# A minibinder against a Lactobacillales aldo/keto reductase

A tryptophan in a loop, just past a hydrophobic strand, was the landmark of this site on an aldo/keto reductase family oxidoreductase from Lactobacillales. The binder was a 76-residue minibinder. Nothing was measured at the bench: every structure and outcome was computed.

Target sequence: MQTDYIDLMLIHWVVSDYEGTYQALQEAYQAGQLKAIGLSNFNQEQIKGILAKFSVKPAVLQNEMHVFQQQVAMRQFCHENDIQFESWAPFGEGKENIFNHPLLTTIGSRYHKTAAQVILRFLLQEGVVAIPKSANSERMKQNFEVFDFELSAKDMEAIRQLDRGHGLFGWNE

Starting binder: MTYHFEFRDGKLYMIIEDDDGNETETEVTKEDLEKLSEKYKDTPLSVVFRILAKNYDNLAKKFKNSGIPIMTVYRN

Predicted complex (target, then binder):
């Protein structure tokens, strides 16, 4: 039956010796102790350095992504390198009045959906896996009822125009 | 089951979330991490504890009061 292993080990933040840390993870992966290595809150230059130096590639990148920071360049980079992009804080933790944003609520009314459901459907149609802050809440489970409608190309483009190109939390960017 | 680690007030906490979503937390010192690394040396968790112990001072300095996760482990 099950060997003693870790499914995914995620480095959340860049520290001064992140390459030494990645080397240790690569060794554990090659020894069968890890099934996957993930990165969080790395920039493109740091990931390029990892890809250039190490043979075991990261499977996942988790970065801040929501309608106000859509991570277009990073998502394209991940796609080109077979790295799964995952969004943390898909609702920006409620900042910027995101749940009552006029554009999102207007779009939602046409589909009989909330702003939250529009956001999650947008991420789905952009090919992004969302990592909600809390997956257990009844509200969050209802928010993931997004497989019964599709945003039009016009609505998708309108939401893309919300991108400010910077984060809401003041970390590492 | 998920483990994550964060600094609060200069102290490192290990937070364990079980499959039901219940969280428990325990302070782990650098000495604790070194002991745990040895205690679990034949398991993948030793990698986690070694990395945290090796980088403890740098992580503590950078994330002293952040409350931000610095490492997450997803375990079956």
């Amino acid at each position: 039956m099950q060997t003693d292993y870790i499914d995914l080990m995620l480095i959340h933040w860049v520290v001064s010796d992140y390459e030494g840390t990645y080397q240790a993870l690569q060794e554990a992966y090659q020894a069968g102790q890890l099934k996957a290595i993930g990165l969080s809150n790395f920039n493109q230059e740091q990931i390029k350095g990892i890809l250039a130096k190490f043979s075991v590639k990261p499977a996942v990148l988790q970065n801040e992504m929501h309608v106000f920071q859509q991570q277009v360049a990073m998502r394209q980079f991940c796609h080109e390198n077979d790295i799964q992009f995952e969004s943390w804080a898909p609702f920006g933790e409620g900042k910027e009045n995101i749940f009552n944003h006029p554009l999102l609520t207007t779009i939602g009314s046409r589909y009989h959906k909330t702003a939250a459901q529009v956001i999650l459907r947008f991420l789905l149609q952009e090919g992004v896996v969302a990592i909600p802050k809390s997956a257990n809440s009844e509200r969050m489970k209802q928010n993931f009822e997004v497989f019964d409608f599709e945003l039009s190309a016009k609505d998708m483009e309108a939401i893309r125009q919300l991108d400010r190109g910077h984060g809401l939390f003041g970390w590492n960017e | 089951m998920t483990y994550h680690f964060e600094f609060r007030d200069g102290k490192l906490y290990m937070i364990i979330e079980d499959d039901d979503g219940n969280e428990t937390e325990t302070e782990v010192t650098k000495e604790d991490l070194e002991k745990l690394s040895e205690k679990y040396k034949d398991t993948p968790l030793s990698v986690v504890f070694r990395i945290l112990a090796k980088n403890y001072d740098n992580l503590a300095k950078k994330f002293k009061n952040s409350g931000i996760p610095i490492m997450t482990v997803y375990r079956n």

Each step made one or two swaps in the running best, initially the starting binder, which could not be placed on the target with confidence.

## The binder's second helix and fourth strand

Step 1 paired Ile51Arg, in the second helix, with Met71Glu, in the fourth strand, and predicted binding weakened relative to the start. Both swaps put a charge in place of a hydrophobic side chain. Neither design had a reliable placement, so contacts could not explain the drop, and the start was retained.

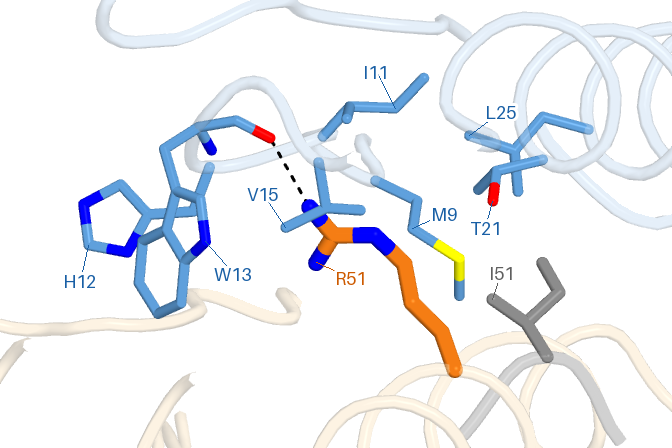
Ile51Arg near target Met9, Ile11, Thr21 and Leu25, with the old side chain gray, the new one orange and target residues blue. The close-ups each come from a single predicted structure, whose polar contacts are dashed; the text goes by what most predictions agree on, which may be fewer bonds.

In step 2, binding after Met71Tyr was predicted to be far stronger. A well-defined complex appeared, with the tyrosine resting against Met9 and Ile11 of the target's strand. Its flat, rigid ring probably covered these hydrophobic side chains better than flexible methionine had. This design became the running best.

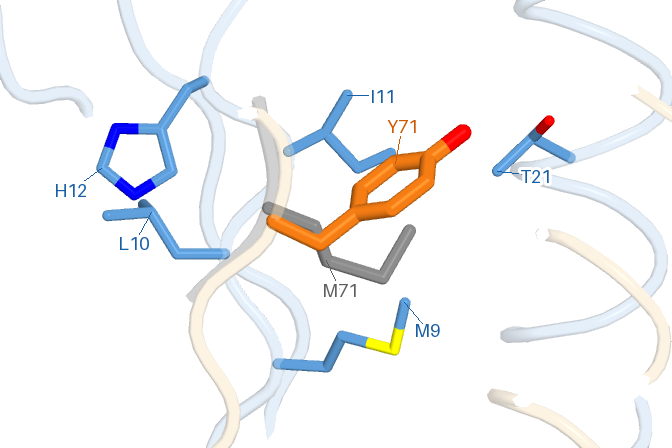
Met71Tyr beside target Met9, Leu10 and Ile11.

After Tyr71Arg, in step 3, the modelled binder held on far more loosely than the running best. The ring that had covered target Met9 and Ile11 was gone, and the placement became uncertain. A charged group likely suited that nonpolar patch poorly, and Tyr71 stayed.

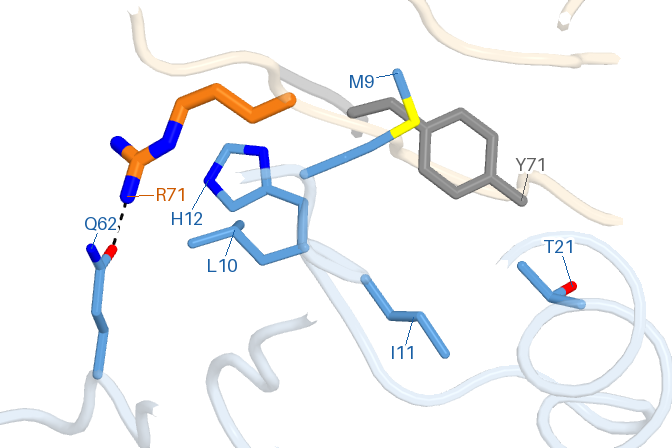
Tyr71Arg beside target Met9, Ile11 and Thr21.

## The helix start and the target's N-terminal region

Step 4, Pro44Glu, left predicted binding essentially unchanged. At the start of the binder's second helix, glutamate touched the same target residues as proline: Asp4, Tyr5, Ile6 and Gln33. The backbone of binder Thr43 gained a hydrogen bond to target Gln33, and binder Val47 reached target Leu25, with no net benefit. The swap was not kept.

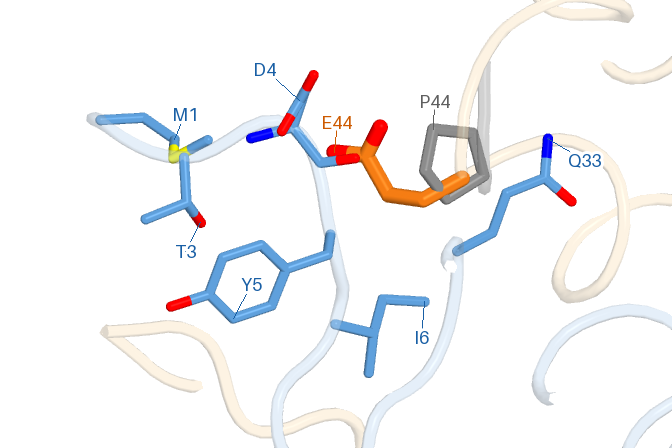
Pro44Glu among target Asp4, Tyr5, Ile6 and Gln33.

## The target's strand and neighboring helix

In step 5, binding after Lys54Thr and Val73Thr was expected to be much weaker, and the complex lost its definition. Binder Lys54 had formed a salt bridge with target Asp17, which neutral threonine cannot do. Binder Val73 had lain against target Ile6 and Met9, where threonine would bring a hydroxyl into greasy surroundings. Either swap could have been responsible, and both were dropped.

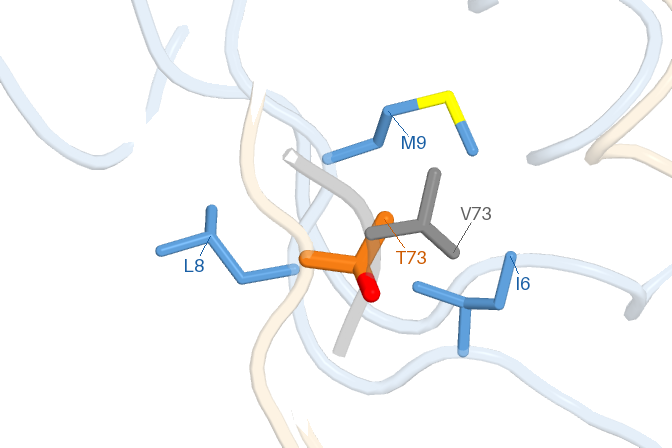
Val73Thr beside target Ile6, Leu8 and Met9.

After Val47Leu, in step 6, the binder was predicted to hold on about as tightly as the running best. Valine had met Ala24 and Ala28 on the target's helix, and the longer leucine also reached Leu25. Elsewhere, binder Thr72 gained contact with target Leu10, while binder Arg75 lost touch with target Ile6. The site seemed to have room for a larger hydrophobic residue without rewarding it, so Val47 stayed.

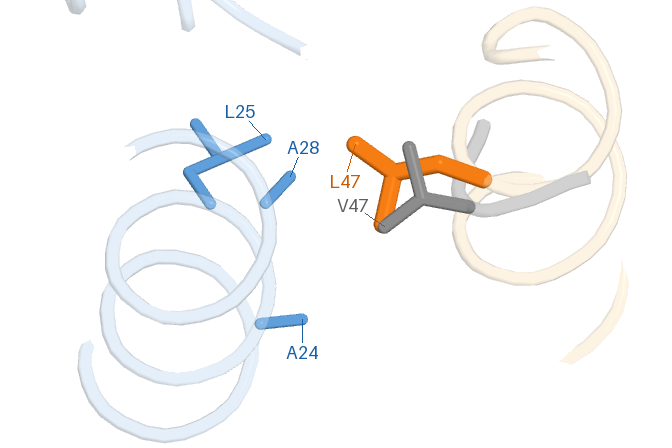
Val47Leu facing target Ala24, Leu25 and Ala28.

Step 7, Val73Met, sharply weakened predicted binding and left no dependable placement. Methionine is hydrophobic too, so the surface at target Ile6 and Met9 apparently required a particular shape. Valine is compact and β-branched, which suits a strand, and the longer chain may have crowded the interface. Val73 was retained.

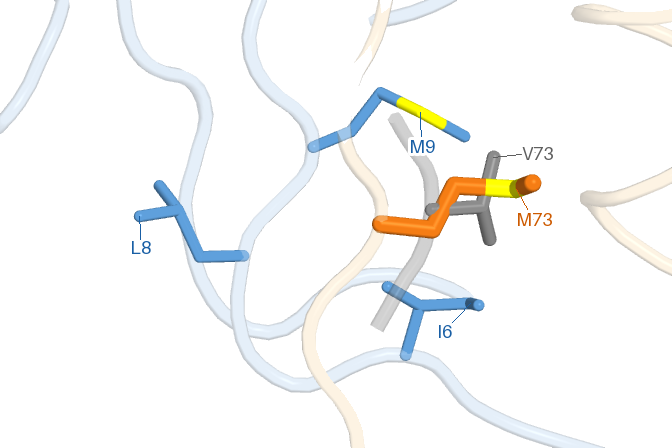
Val73Met beside target Ile6, Leu8 and Met9.

In step 8, computed binding after Val47Asp and Tyr74Phe was far weaker, with the binder's position unresolved. Binder Val47 had faced target Ala24 and Ala28, a poor setting for a carboxylate. Binder Tyr74 had touched target Leu8 and made backbone hydrogen bonds with Asp7 and Leu8, all of which phenylalanine could in principle preserve. Aspartate was thus the likelier cause, though it was not tested alone. Neither swap was kept.

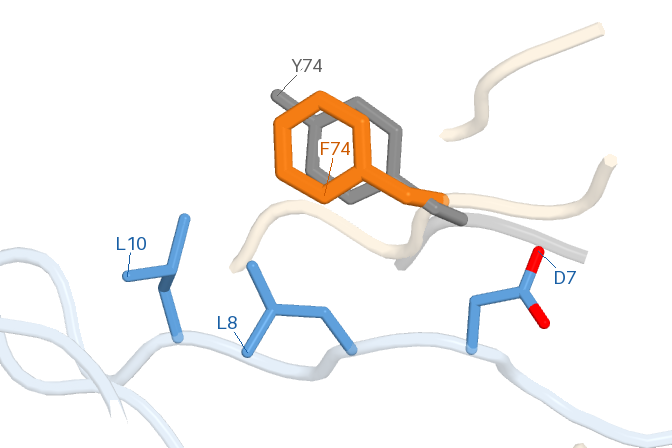
Tyr74Phe beside target Asp7, Leu8 and Leu10.

## Along the binder's second helix

After Pro44Lys, in step 9, the modelled grip was far looser than that of the running best, and no reliable complex remained. Proline had sat against target Asp4, Tyr5, Ile6 and Gln33. Those contacts did not explain why lysine failed beside an aspartate where glutamate had been tolerated. One possibility is that a helix's N-terminal end accommodates negative charge better than positive. Pro44 stayed.

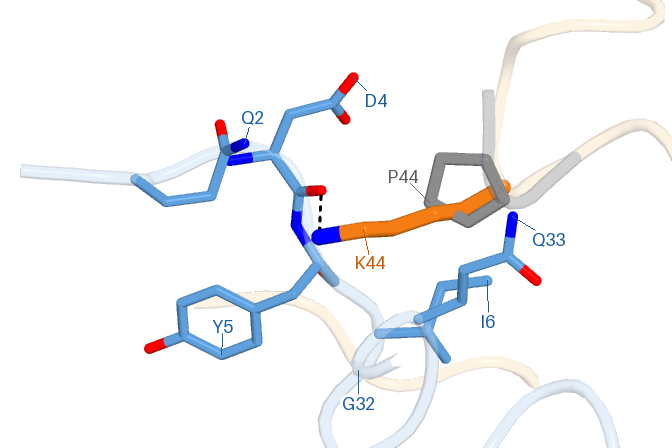
Pro44Lys among target Asp4, Tyr5, Ile6 and Gln33.

Step 10, Leu59Pro, greatly weakened predicted binding, and the placement became uncertain. Binder Leu59 had leaned on Val15 in the target's tryptophan loop. Proline lacks the backbone NH needed within a helix, so it probably distorted the helix as well as removing that hydrophobic contact. It was discarded.

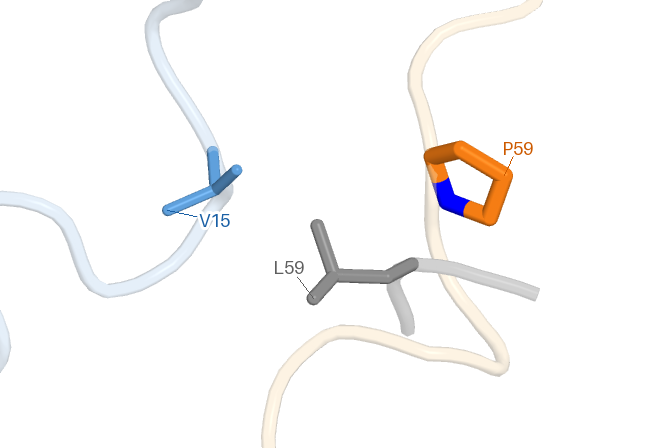
Leu59Pro next to target Val15.

## The paired strands and the tryptophan loop

In step 11, binding after Tyr71Trp was predicted to be far weaker, and the binder no longer settled convincingly on the target. An aromatic ring was therefore not enough to replace tyrosine against target Met9 and Ile11. The larger indole may not have fitted, and Tyr71 stayed.

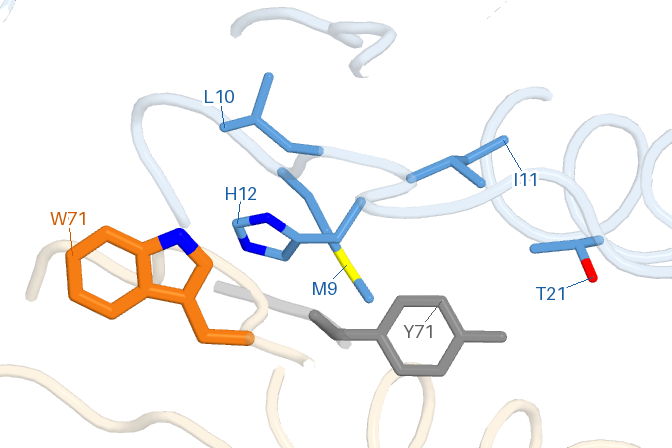
Tyr71Trp beside target Met9, Ile11 and Thr21.

After Asn58Leu and Tyr74Arg, in step 12, the binder was expected to hold on much more loosely, and its placement was unresolved. Leucine could not reproduce the side-chain hydrogen bonding of binder Asn58, which had bonded to target Ser16. Arginine put a charge where binder Tyr74 had rested on target Leu8. The two effects could not be separated, and both swaps were dropped.

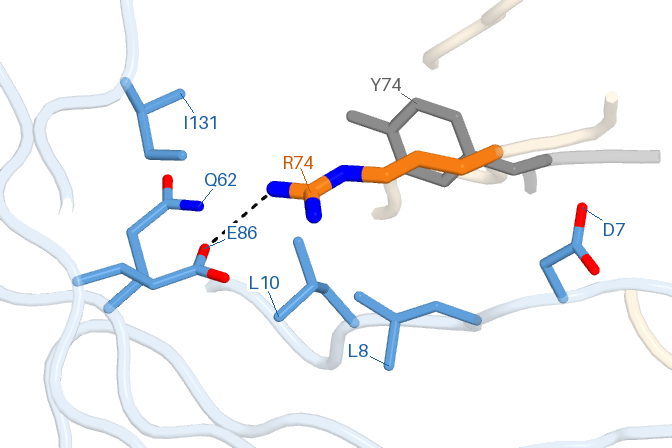
Tyr74Arg near target Asp7, Leu8, Leu10 and Glu86.

## The second helix and the binder's C-terminal end

Step 13, Ala53Leu, improved predicted binding relative to the running best. Neither residue made steady contact with the target, and the only gain was elsewhere, between binder Thr72 and target Leu10. That contact had also appeared in step 6 without benefit, so it explained little. Leucine may have steadied the binder's own fold. The swap was carried forward.

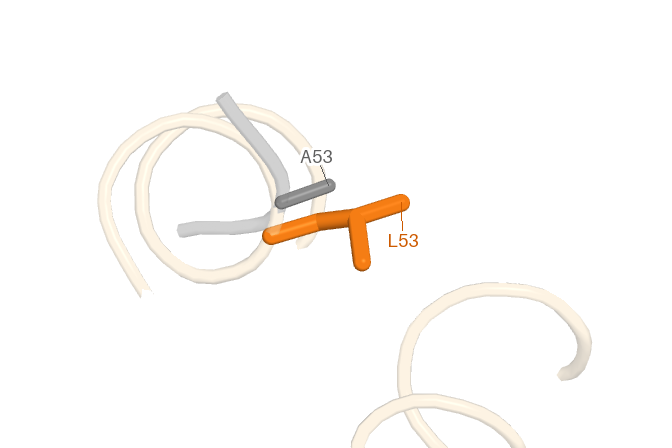
Ala53Leu, with no target residue close enough to be drawn.

In step 14, modelled binding after Pro44Ala and Arg75Gln was stronger. Binder Ala44 stayed against target Tyr5 and Gln33, lost proline's contacts with Asp4 and Ile6, and formed a backbone hydrogen bond with Thr3, plausibly using the NH that proline lacks. Binder Gln75 gave up arginine's salt bridge to target Asp4, but hydrogen-bonded to the backbone of Gln2 and Tyr5 and touched Gln2 and Ile6.

Binder Met1 and Tyr3 also met target Met1, and binder Tyr40 met target Thr3, while the contact between binder Thr72 and target Leu10 lapsed. The target's N-terminal segment seemed more fully enclosed, though neither swap could be credited alone. Both joined the running best.

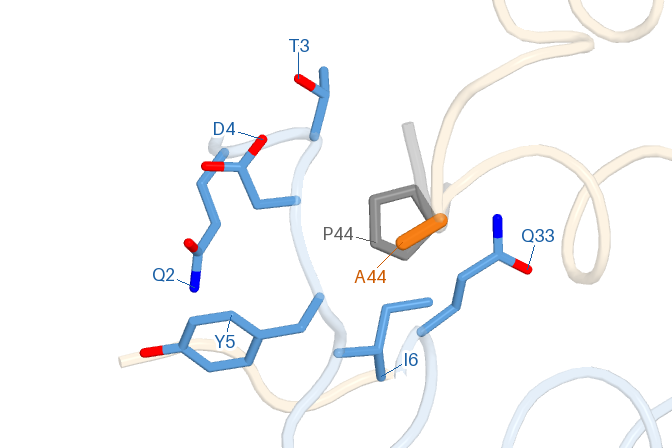
Pro44Ala among target Thr3, Asp4, Tyr5 and Gln33.

## Around the target's His12 and Asp17

After Ile70Leu, in step 15, the binder was predicted to hold on about as tightly as the running best. Both residues made the same backbone hydrogen bond with target His12, so exchanging similar hydrophobic side chains apparently left the strand pairing intact. Ile70 stayed.

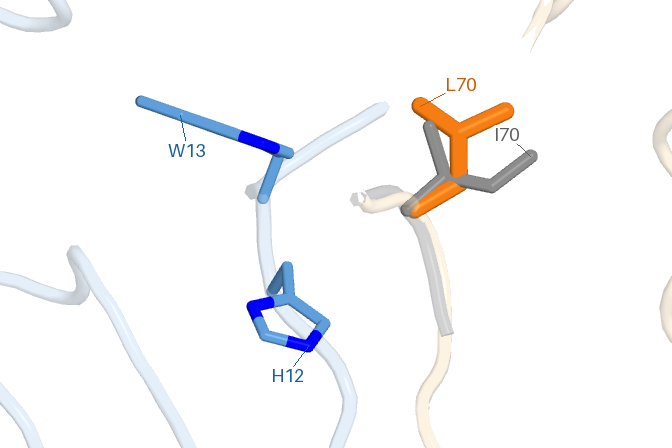
Ile70Leu beside target His12 and Trp13.

Step 16, Ile70Arg, weakened predicted binding severely and left the placement in doubt. Isoleucine's bond to target His12 had involved only backbone atoms, which arginine shares, so that contact did not explain the loss. A hydrophobic side chain may have been needed to hold the binder's strand in position. The swap was rejected.

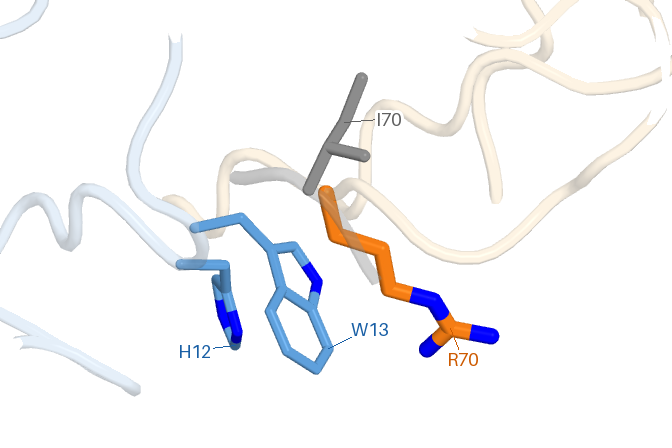
Ile70Arg beside target His12 and Trp13.

In step 17, computed binding after Asn55Glu and Gly67Lys was about the same. Binder Asn55 had hydrogen-bonded to target Thr21, whereas glutamate sat near the like charge of target Asp17. Binder loop position 67 made no steady target contact either way. Binder Tyr71 gained a hydrogen bond and packing with target Thr21, and binder Thr72 regained target Leu10. However, binder Lys62, Phe63 and Ile68 lost contacts with target Val14, Trp13 and Trp171, respectively. Gains and losses may have cancelled, and neither swap was kept.

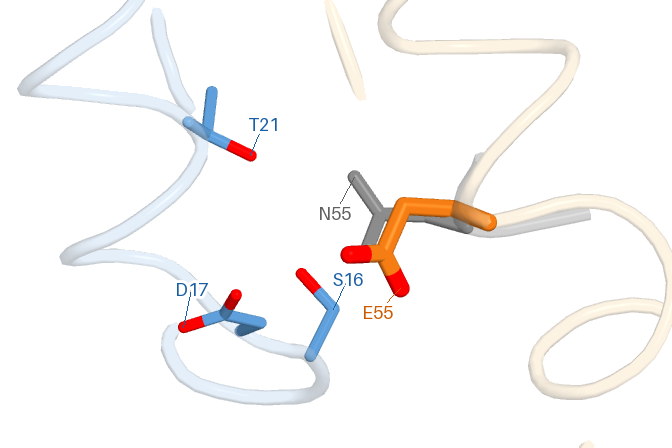
Asn55Glu near target Ser16, Asp17 and Thr21.

## The whole interface

The overall best came from step 14 and carried Pro44Ala, Ala53Leu, Met71Tyr and Arg75Gln. It had a confidently modelled interface and far stronger predicted binding than the start.

Final binder: MTYHFEFRDGKLYMIIEDDDGNETETEVTKEDLEKLSEKYKDTALSVVFRILLKNYDNLAKKFKNSGIPIYTVYQN

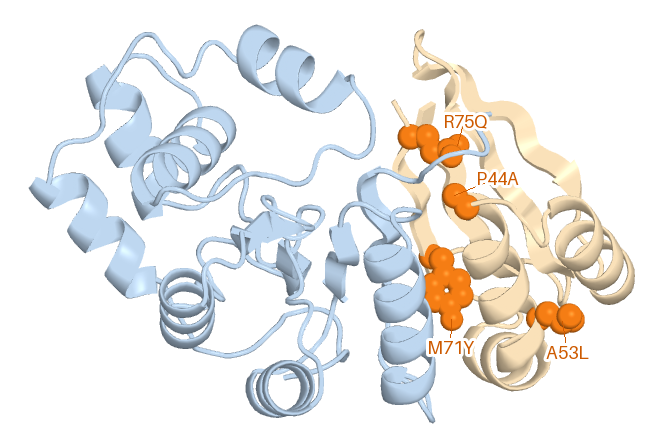
The final complex, with the target pale blue, the binder pale orange and side chains that differ from the start as orange spheres.

The predictions favored a binder strand paired with the target's strand from Asp7 to His12, through backbone hydrogen bonds at binder positions 70, 72 and 74. Along it they favored tyrosine at 71 over target Met9 and Ile11, compact valine at 73 against target Ile6 and Met9, and isoleucine or leucine at 70.

On the binder's helix, they favored valine or leucine at 47, facing the target's alanines, and leucine at 53, away from the interface. Alanine at 44 together with glutamine at 75 suited the target's N-terminal segment. The best model also placed binder Leu59, Phe63 and Ile68 around target Val15 and Trp13, and paired binder Lys54 and Asn58 with target Asp17 and Ser16, although these polar pairs were never tested alone.

The predictions argued against arginine at binder positions 70 or 71, bulky tryptophan at 71, long methionine at 73, lysine at 44 and proline within the helix at 59. Charges at 47, 51 and 74 looked unfavorable too, but only in combination with other swaps.